The target was a CsbD-like domain-containing protein from Ramlibacter, possibly a single domain of a larger chain. The binding site was a largely helical surface where alanines and leucines lay among charged and polar side chains, and the binder was a nanobody of 126 residues. All structures and binding outcomes described here came from computation, not experiment.

Target sequence: MDQVQQLQRWGAAHGAARDAERQAALEGGDVRKKLQQQARALREQADRMHAEIYGQIGRRAELRPSA

Starting nanobody, numbered sequentially along the chain: QVQLVESGGGLVQAGGSLRLSCAASGRTSSLDPMGWFRQAQGKEREFVATISWSDGSTYYTNSVKGRFTISRDDATNTVYLQMNSLKPEDTAIYYCAALLFFGFLDPREAENYHYWGQGTQVTVSS

Computed backbone of the complex, before any changes:
């Protein structure tokens, strides 16, 4: 997956988490709790994607030859 | 609040056809995808088919592929399952389900869905 695709997937996960949070505010009971749990899982997934993208950029810069 | 109402179940001979309907009412503007699950006696509920309103994509479990067709009518918030070439193994209670729209969730996983119908019995005799 190239870096553009990685950023697009990160944005989709982040947007989905935000959408789940918005829907949870409109619901009650078990549906609200499920949406909140789903939003947390999506936030964690988005955070991992973000860290991998910028970790790869940092690793590549650190590995550049000093030649 | 959302209500899902299934209809179209019944008794049919092997090789026959049935068309299930699922009408959604209430606050339906955020429902996507919608789909069908089924539960045979003594078994866990299993994925059958889903359809995405936003991009039209469909998913089918392998055992129904080529025999079942899921479709939708956006004007009436109704999803259909056309079931052809029915087999006794298709006997189950069929449930309609709806997910509140926010992509990135696997629509084949029952646990992701927020709203469920009461189910309609499909019985296929040999």
């Amino acid at each position: 997956m190239d870096q553009v695709q990685q950023l697009q997937r990160w944005g989709a996960a982040h947007g989905a988490a935000r959408d789940a949070e918005r829907q949870a505010a409109l619901e009650g009971g078990d549906v609200r709790k499920k949406l909140q749990q789903q939003a947390r899982a999506l936030r964690e997934q988005a955070d991992r994607m973000h860290a991998e993208i910028y970790g790869q950029i940092g690793r590549r810069a650190e590995l550049r030859p000093s030649a | 609040q959302v209500q899902l109402v299934e209809s179209g179940g019944g008794l049919v001979q092997a090789g026959g056809s049935l068309r299930l309907s699922c009408a959604a009412s209430g606050r339906t503007s955020s429902l996507d995808p919608m789909g069908w699950f089924r539960q045979a006696q003594g078994k866990e509920r299993e994925f059958v088919a889903t359809i995405s309103w936003s991009d039209g994509s469909t998913y089918y479990t392998n055992s129904v592929k080529g025999r079942f067709t899921i479709s939708r009518d956006d004007a009436t918030n109704t999803v259909y399952l056309q079931m052809n070439s029915l087999k006794p193994e298709d006997t189950a209670i069929y449930y309609c389900a709806a997910l509140l729209f926010f992509g990135f969730l696997d629509p084949r996983e029952a646990e992701n869905y927020h709203y469920w119908g009461q189910g309609t019995q499909v019985t296929v005799s040999s």

In the starting model, CDR3 made most of the interface. Its F104 lay against target R9, A12, A13, L42, Q45 and M49, while L100 and H114 met target L35 from neighbouring positions. The backbone of binder residues 111 to 113 hydrogen-bonded to target K34 and Q38. Target E27 formed a hydrogen bond with Y115 and a salt bridge with R27 of CDR1. Every mutation below was made in the nanobody, on the best design so far.

G103P/Y113G/Y115F ranked lower than the start. Phenylalanine lacked the hydroxyl that Y115 had offered target E27, and the proline and glycine may have reshaped the loop, including the backbone at 113 that had bound target K34. The variant could not be placed reliably, so these remained guesses.

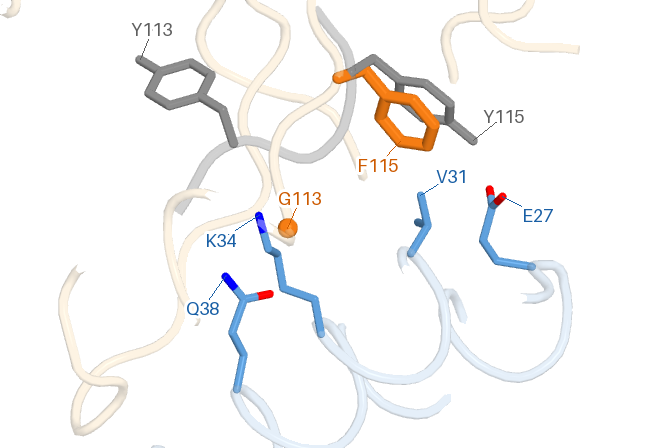
Y115F and Y113G laid onto the earlier pose near target E27, V31, K34 and Q38, with old side chains gray, new ones orange and target residues blue. In every panel, a dashed line is a polar contact in that particular model; the text goes by what most predictions agree on, which may be fewer bonds.

S29G/G103N/E109V left computed binding about the same. Positions 29 and 109 stayed out of steady contact, and N103 only grazed target A16, as glycine had. The R27 salt bridge and the hydrogen bond from binder S30 to target Q23 both disappeared, which suggested that these CDR1 contacts were dispensable.

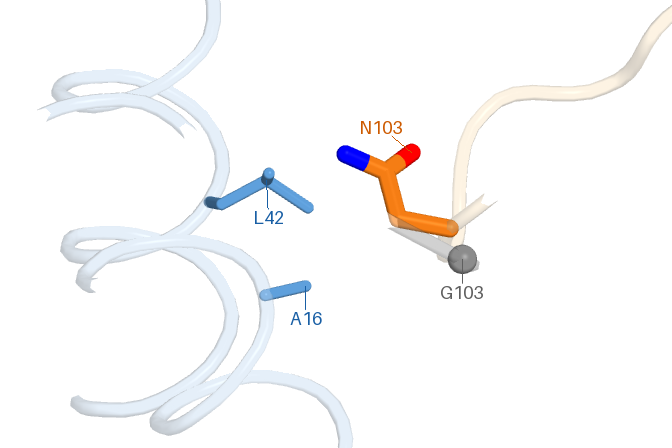
G103N with target A16 and L42.

With L100K/E111K/N112T, computed binding went down. L100 had rested against target Q23, E27 and L35, and lysine brought a charge to that partly nonpolar spot. K111 may also have been repelled by target K34, although no dependable pose emerged to show it.

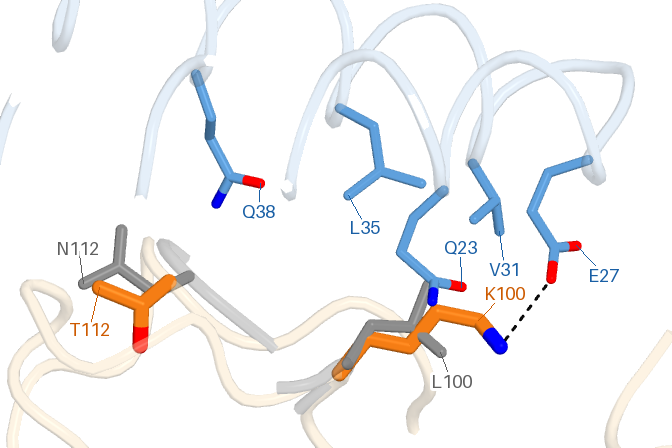
L100K and N112T with target Q23, E27, V31, L35 and Q38.

R27Y/F101L/Y115H was expected to be a weaker binder. It replaced both the arginine and the tyrosine that had bonded to target E27, and it shrank F101, which had only brushed target D19. The pose became uncertain, and the mutations could not be weighed separately.

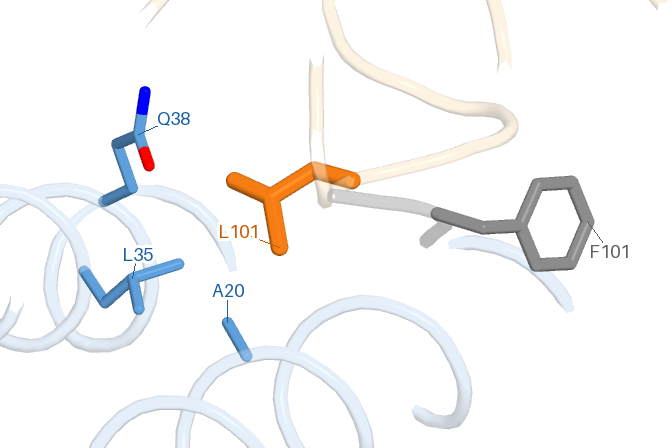
F101L laid onto the earlier pose near target A20, L35 and Q38.

L100D/E111D ranked far lower. Binder residue 111 had bound target K34 through its backbone, which aspartate could still supply, so I suspected position 100. A short carboxylate there would cover target L35 poorly and sit near the like charge of E27, though the model gave no trustworthy placement.

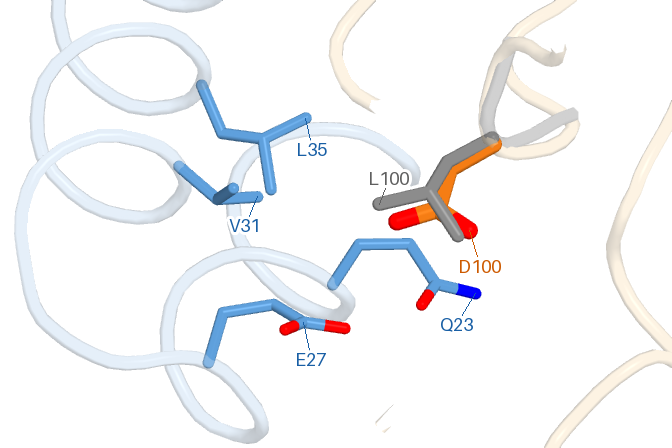
L100D laid onto the earlier pose near target Q23, E27, V31 and L35.

Computed binding fell sharply for S30D/F104T/Y115H. Threonine was too small to cover the target surface that the F104 ring had spanned, around A12, A13 and L42. The residues that had hydrogen-bonded to target Q23 and E27 changed as well, and the binding mode was no longer clear.

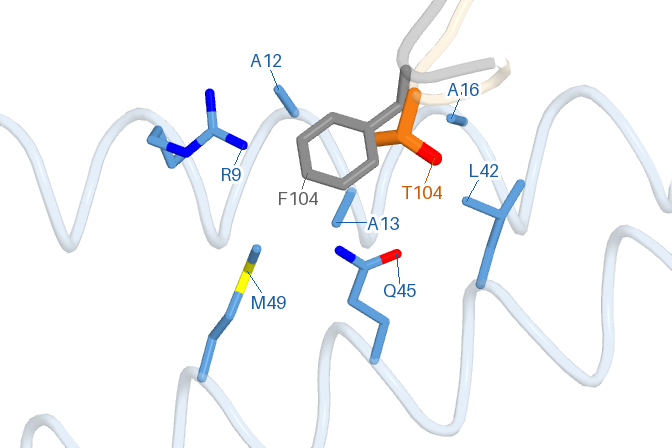
F104T laid onto the earlier pose near target R9, A12, A13, A16, L42, Q45 and M49.

R27D/L100R/F102M ranked lower. Aspartate turned the salt-bridge partner of target E27 into a like charge, and arginine replaced the leucine beside target L35. F102 had hardly reached target D19 and had little contact to lose. No pose was secure enough to tell these effects apart.

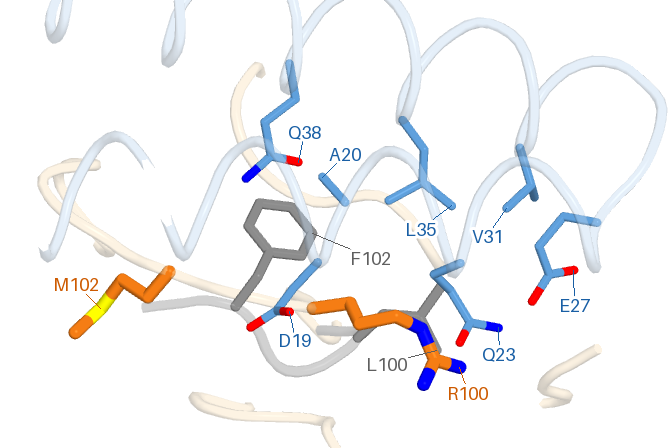
L100R and F102M with target D19, A20, Q23, E27, V31, L35 and Q38.

L100E/G103A/Y115G was expected to be a much weaker binder. It again put an acid near target E27 and L35, while removing the tyrosine side chain that had bonded to E27. Both changes plausibly hurt, but here too the complex was unresolved.

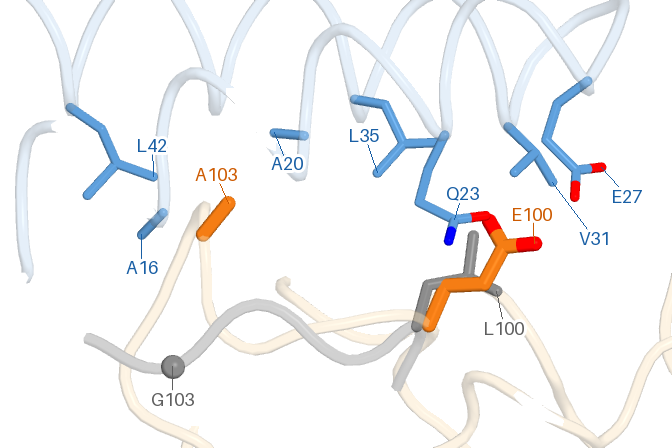
L100E and G103A laid onto the earlier pose near target A16, A20, Q23, E27, V31, L35 and L42.

F101Y/F102I/N112R ranked about level with the start. In place of glancing contacts with target D19, Y101 made a backbone hydrogen bond to target Q23, and I102 settled against A16, A20 and L35. R112 kept the backbone bond to target Q38, as befitted a main-chain interaction. However, L100 left target L35 and S30 lost its hydrogen bond, so gains and losses may have cancelled.

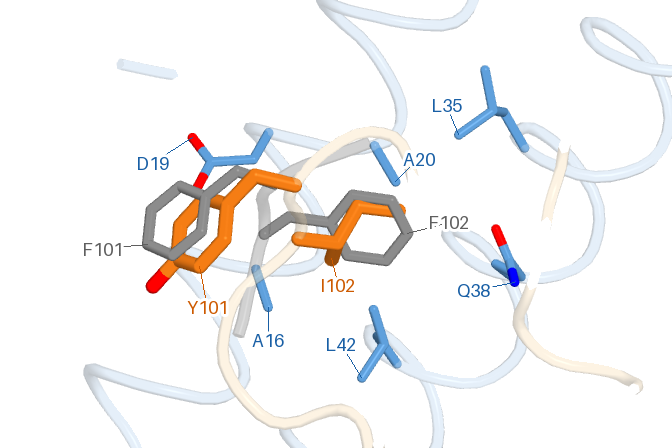
F102I and F101Y with target A16, D19, A20, L35, Q38 and L42.

L99M/L100Y/H114L ranked higher and became the best design so far. Y100 kept only the contact with target L35. L114 gave up histidine's hydrogen bond to target Q38 but still lay against K34 and L35, while position 99 stayed off the target. Nearby, F104 gained target A16 while losing M49, and L105 reached Q38. A more nonpolar cover over L35 and the aliphatic stem of K34 was a reasonable explanation, though no mutation could be credited alone.

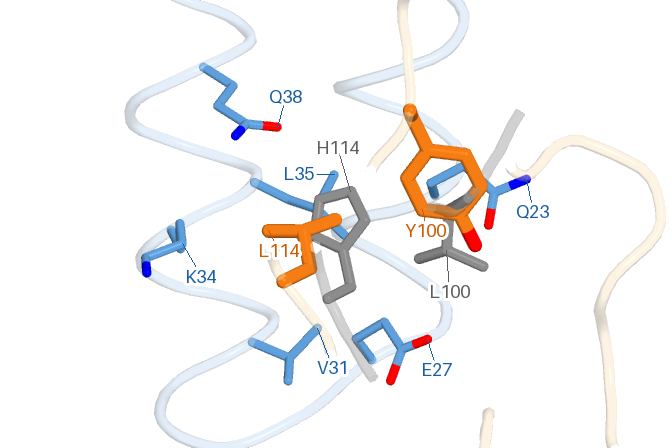
H114L and L100Y with target Q23, E27, V31, K34, L35 and Q38.

Against this new design, Y100R/L105I/Y115W lowered computed binding. R100 turned from target L35 to Q23, and W115 kept tyrosine's contact with target V31 but lost the hydrogen bond to E27. I105 added target L42 to its Q38 contact, and F101 moved onto L35, apparently without making up the difference.

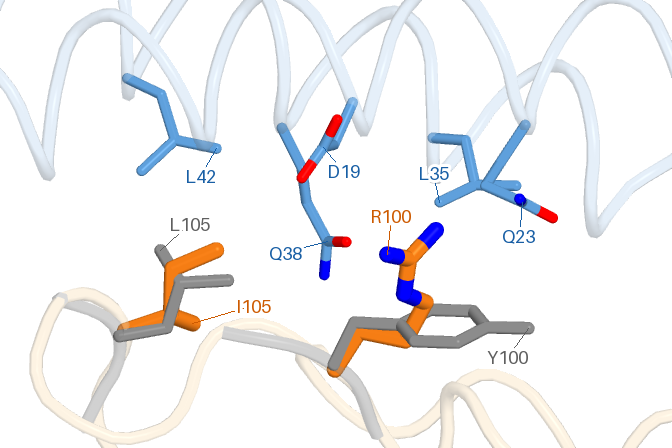
Y100R and L105I with target D19, Q23, L35, Q38 and L42.

R27I/L105Y/L114A ranked far lower. I27 lost arginine's hold on target L26 and E27, whereas Y105 reached target L42 and hydrogen-bonded to the Q38 backbone. A114 still touched target K34 and L35, but with only a methyl group. Y100 came off L35, F101 came off A16 and Y113 lost its backbone bond to K34, suggesting that CDR3 had loosened more widely.

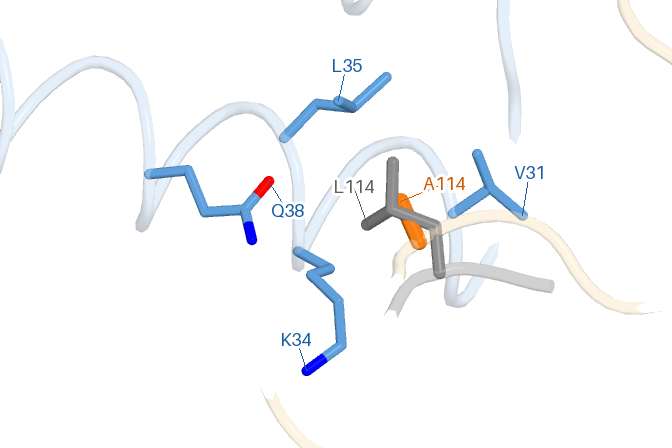
L114A with target V31, K34, L35 and Q38.

S29F/M99L/L114H was expected to bind more weakly. It restored the starting residues at 99 and 114, and F29 made no lasting contact. H114 recovered its hydrogen bond to target Q38 and Y100 gained one to E27, but F101 withdrew from target A16 and D19. Extra hydrogen bonds were evidently not enough, and the result fitted a preference for leucine at 114 without isolating it.

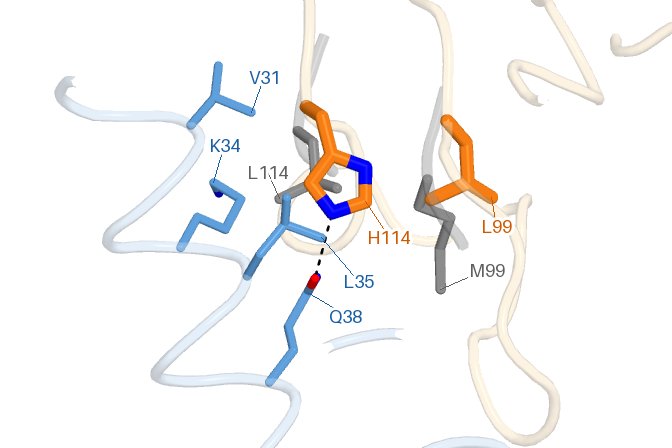
L114H and M99L with target V31, K34, L35 and Q38.

With S52R/G103D/L105F, computed binding went up, and all three mutations were carried forward. Leucine at 105 had touched only target Q38, whereas the larger phenylalanine also reached L42, a good nonpolar partner for a ring. Positions 52 and 103 had no steady contact before or after. F105 was therefore the likeliest contributor, although indirect effects of the other two remained possible.

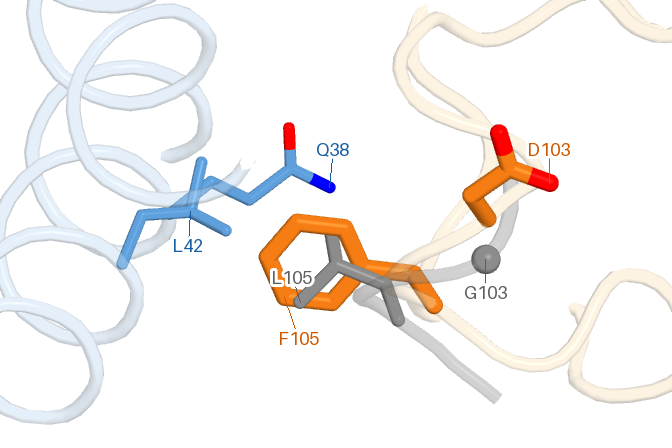
L105F and G103D with target Q38 and L42.

F104V/N112Q/L114Q was expected to be a far weaker binder. Valine could hardly match the reach of F104 across target A12, A13, A16 and L42, and glutamine put a polar amide where L114 had met V31, K34 and L35. N112Q seemed less suspect, since that position had bound through its backbone. Without a reliable pose, this was inference from the old contacts.

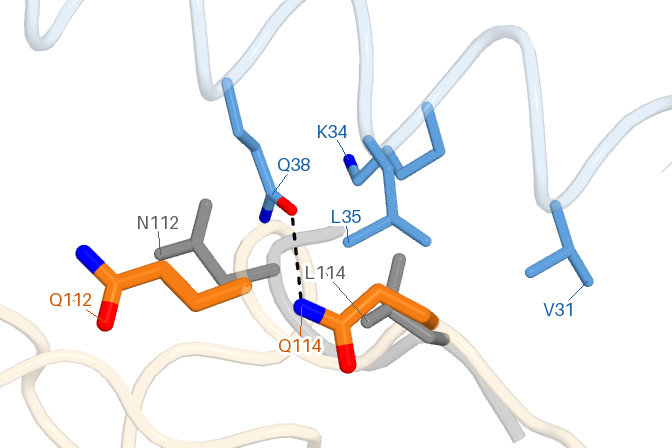
L114Q and N112Q with target V31, K34, L35 and Q38.

P33A/W53L ranked higher and took over as the best design so far. Neither position, in CDR1 and CDR2 respectively, touched the target consistently before or after, so the contacts did not explain the gain. The mutations may have changed how the neighbouring loops supported CDR3.

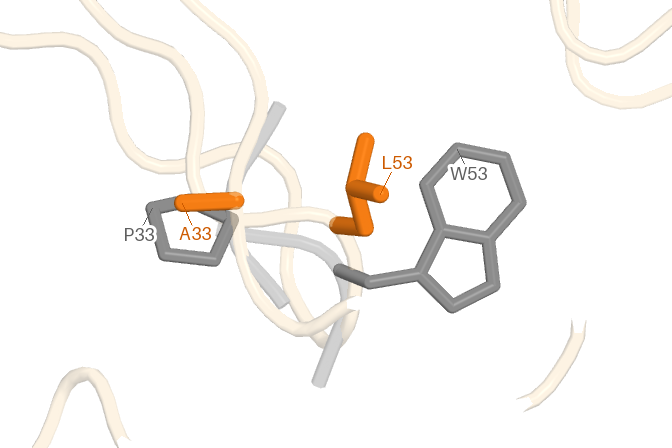
P33A and W53L, with no target residue close enough to be drawn.

F105Y/L114I/Y115R sent computed binding down steeply. Y105 hydrogen-bonded to the backbone of target Q38 and kept L42, but lost phenylalanine's contact with A41. I114 touched target V31 as well as K34 and L35, and R115 exchanged tyrosine's hydrogen bond to E27 for a salt bridge. These reasonable-looking contacts did not account for so large a drop. The cost may have lain in burying a hydroxyl or replacing a rigid ring with a flexible, charged chain.

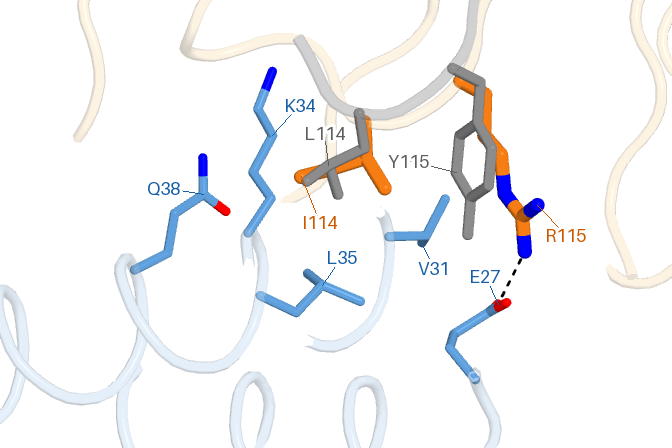
L114I and Y115R with target E27, V31, K34, L35 and Q38.

The best design overall was thus the P33A/W53L variant, which carried P33A/S52R/W53L/L99M/L100Y/G103D/L105F/H114L relative to the start. It ranked far higher than the starting nanobody, and its predicted interface was moderately confident.

Final sequence: QVQLVESGGGLVQAGGSLRLSCAASGRTSSLDAMGWFRQAQGKEREFVATIRLSDGSTYYTNSVKGRFTISRDDATNTVYLQMNSLKPEDTAIYYCAAMYFFDFFDPREAENYLYWGQGTQVTVSS

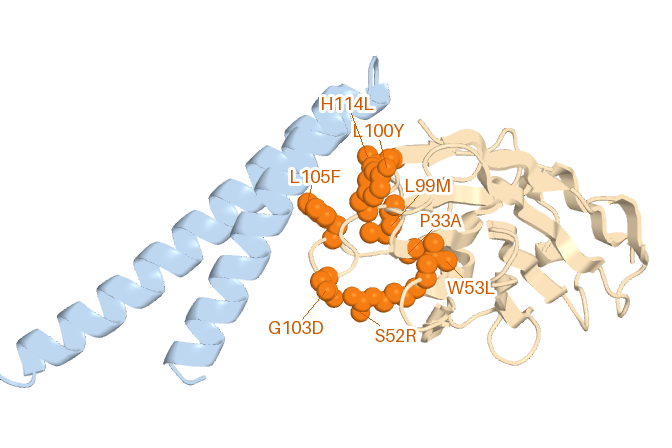
The whole final complex, with the target pale blue, the binder pale orange and the side chains that differ from the start as orange spheres.

Taken together, the predictions favored a CDR3 that spread large, mostly nonpolar side chains over the target's helical alanines and leucines. In the final model, binder F104 covered target A12, A13, A16 and L42, F101 covered A16, D19, A20 and L42, and F105 covered Q38, A41 and L42. Y100 and L114 shared target L35, with L114 also lying along K34. The polar anchors were the binder backbone at 111 to 113, bonded to target K34 and Q38, and Y115, which hydrogen-bonded to E27 and rested on V31. The backbone of binder Q1 also reached target E27, while the original CDR1 contacts had gone.

Because mutations came in groups, the preferences at single positions were tentative. The predictions favored an uncharged, bulky residue at 100, phenylalanine at 104 and 105, leucine at 114 and tyrosine at 115. They argued against charges at 100, especially acids, against small side chains at 104, against tyrosine at 105, and against small or polar residues at 114. Every variant that replaced Y115 ranked lower, and added hydrogen bonds or salt bridges were no reliable sign of better computed binding.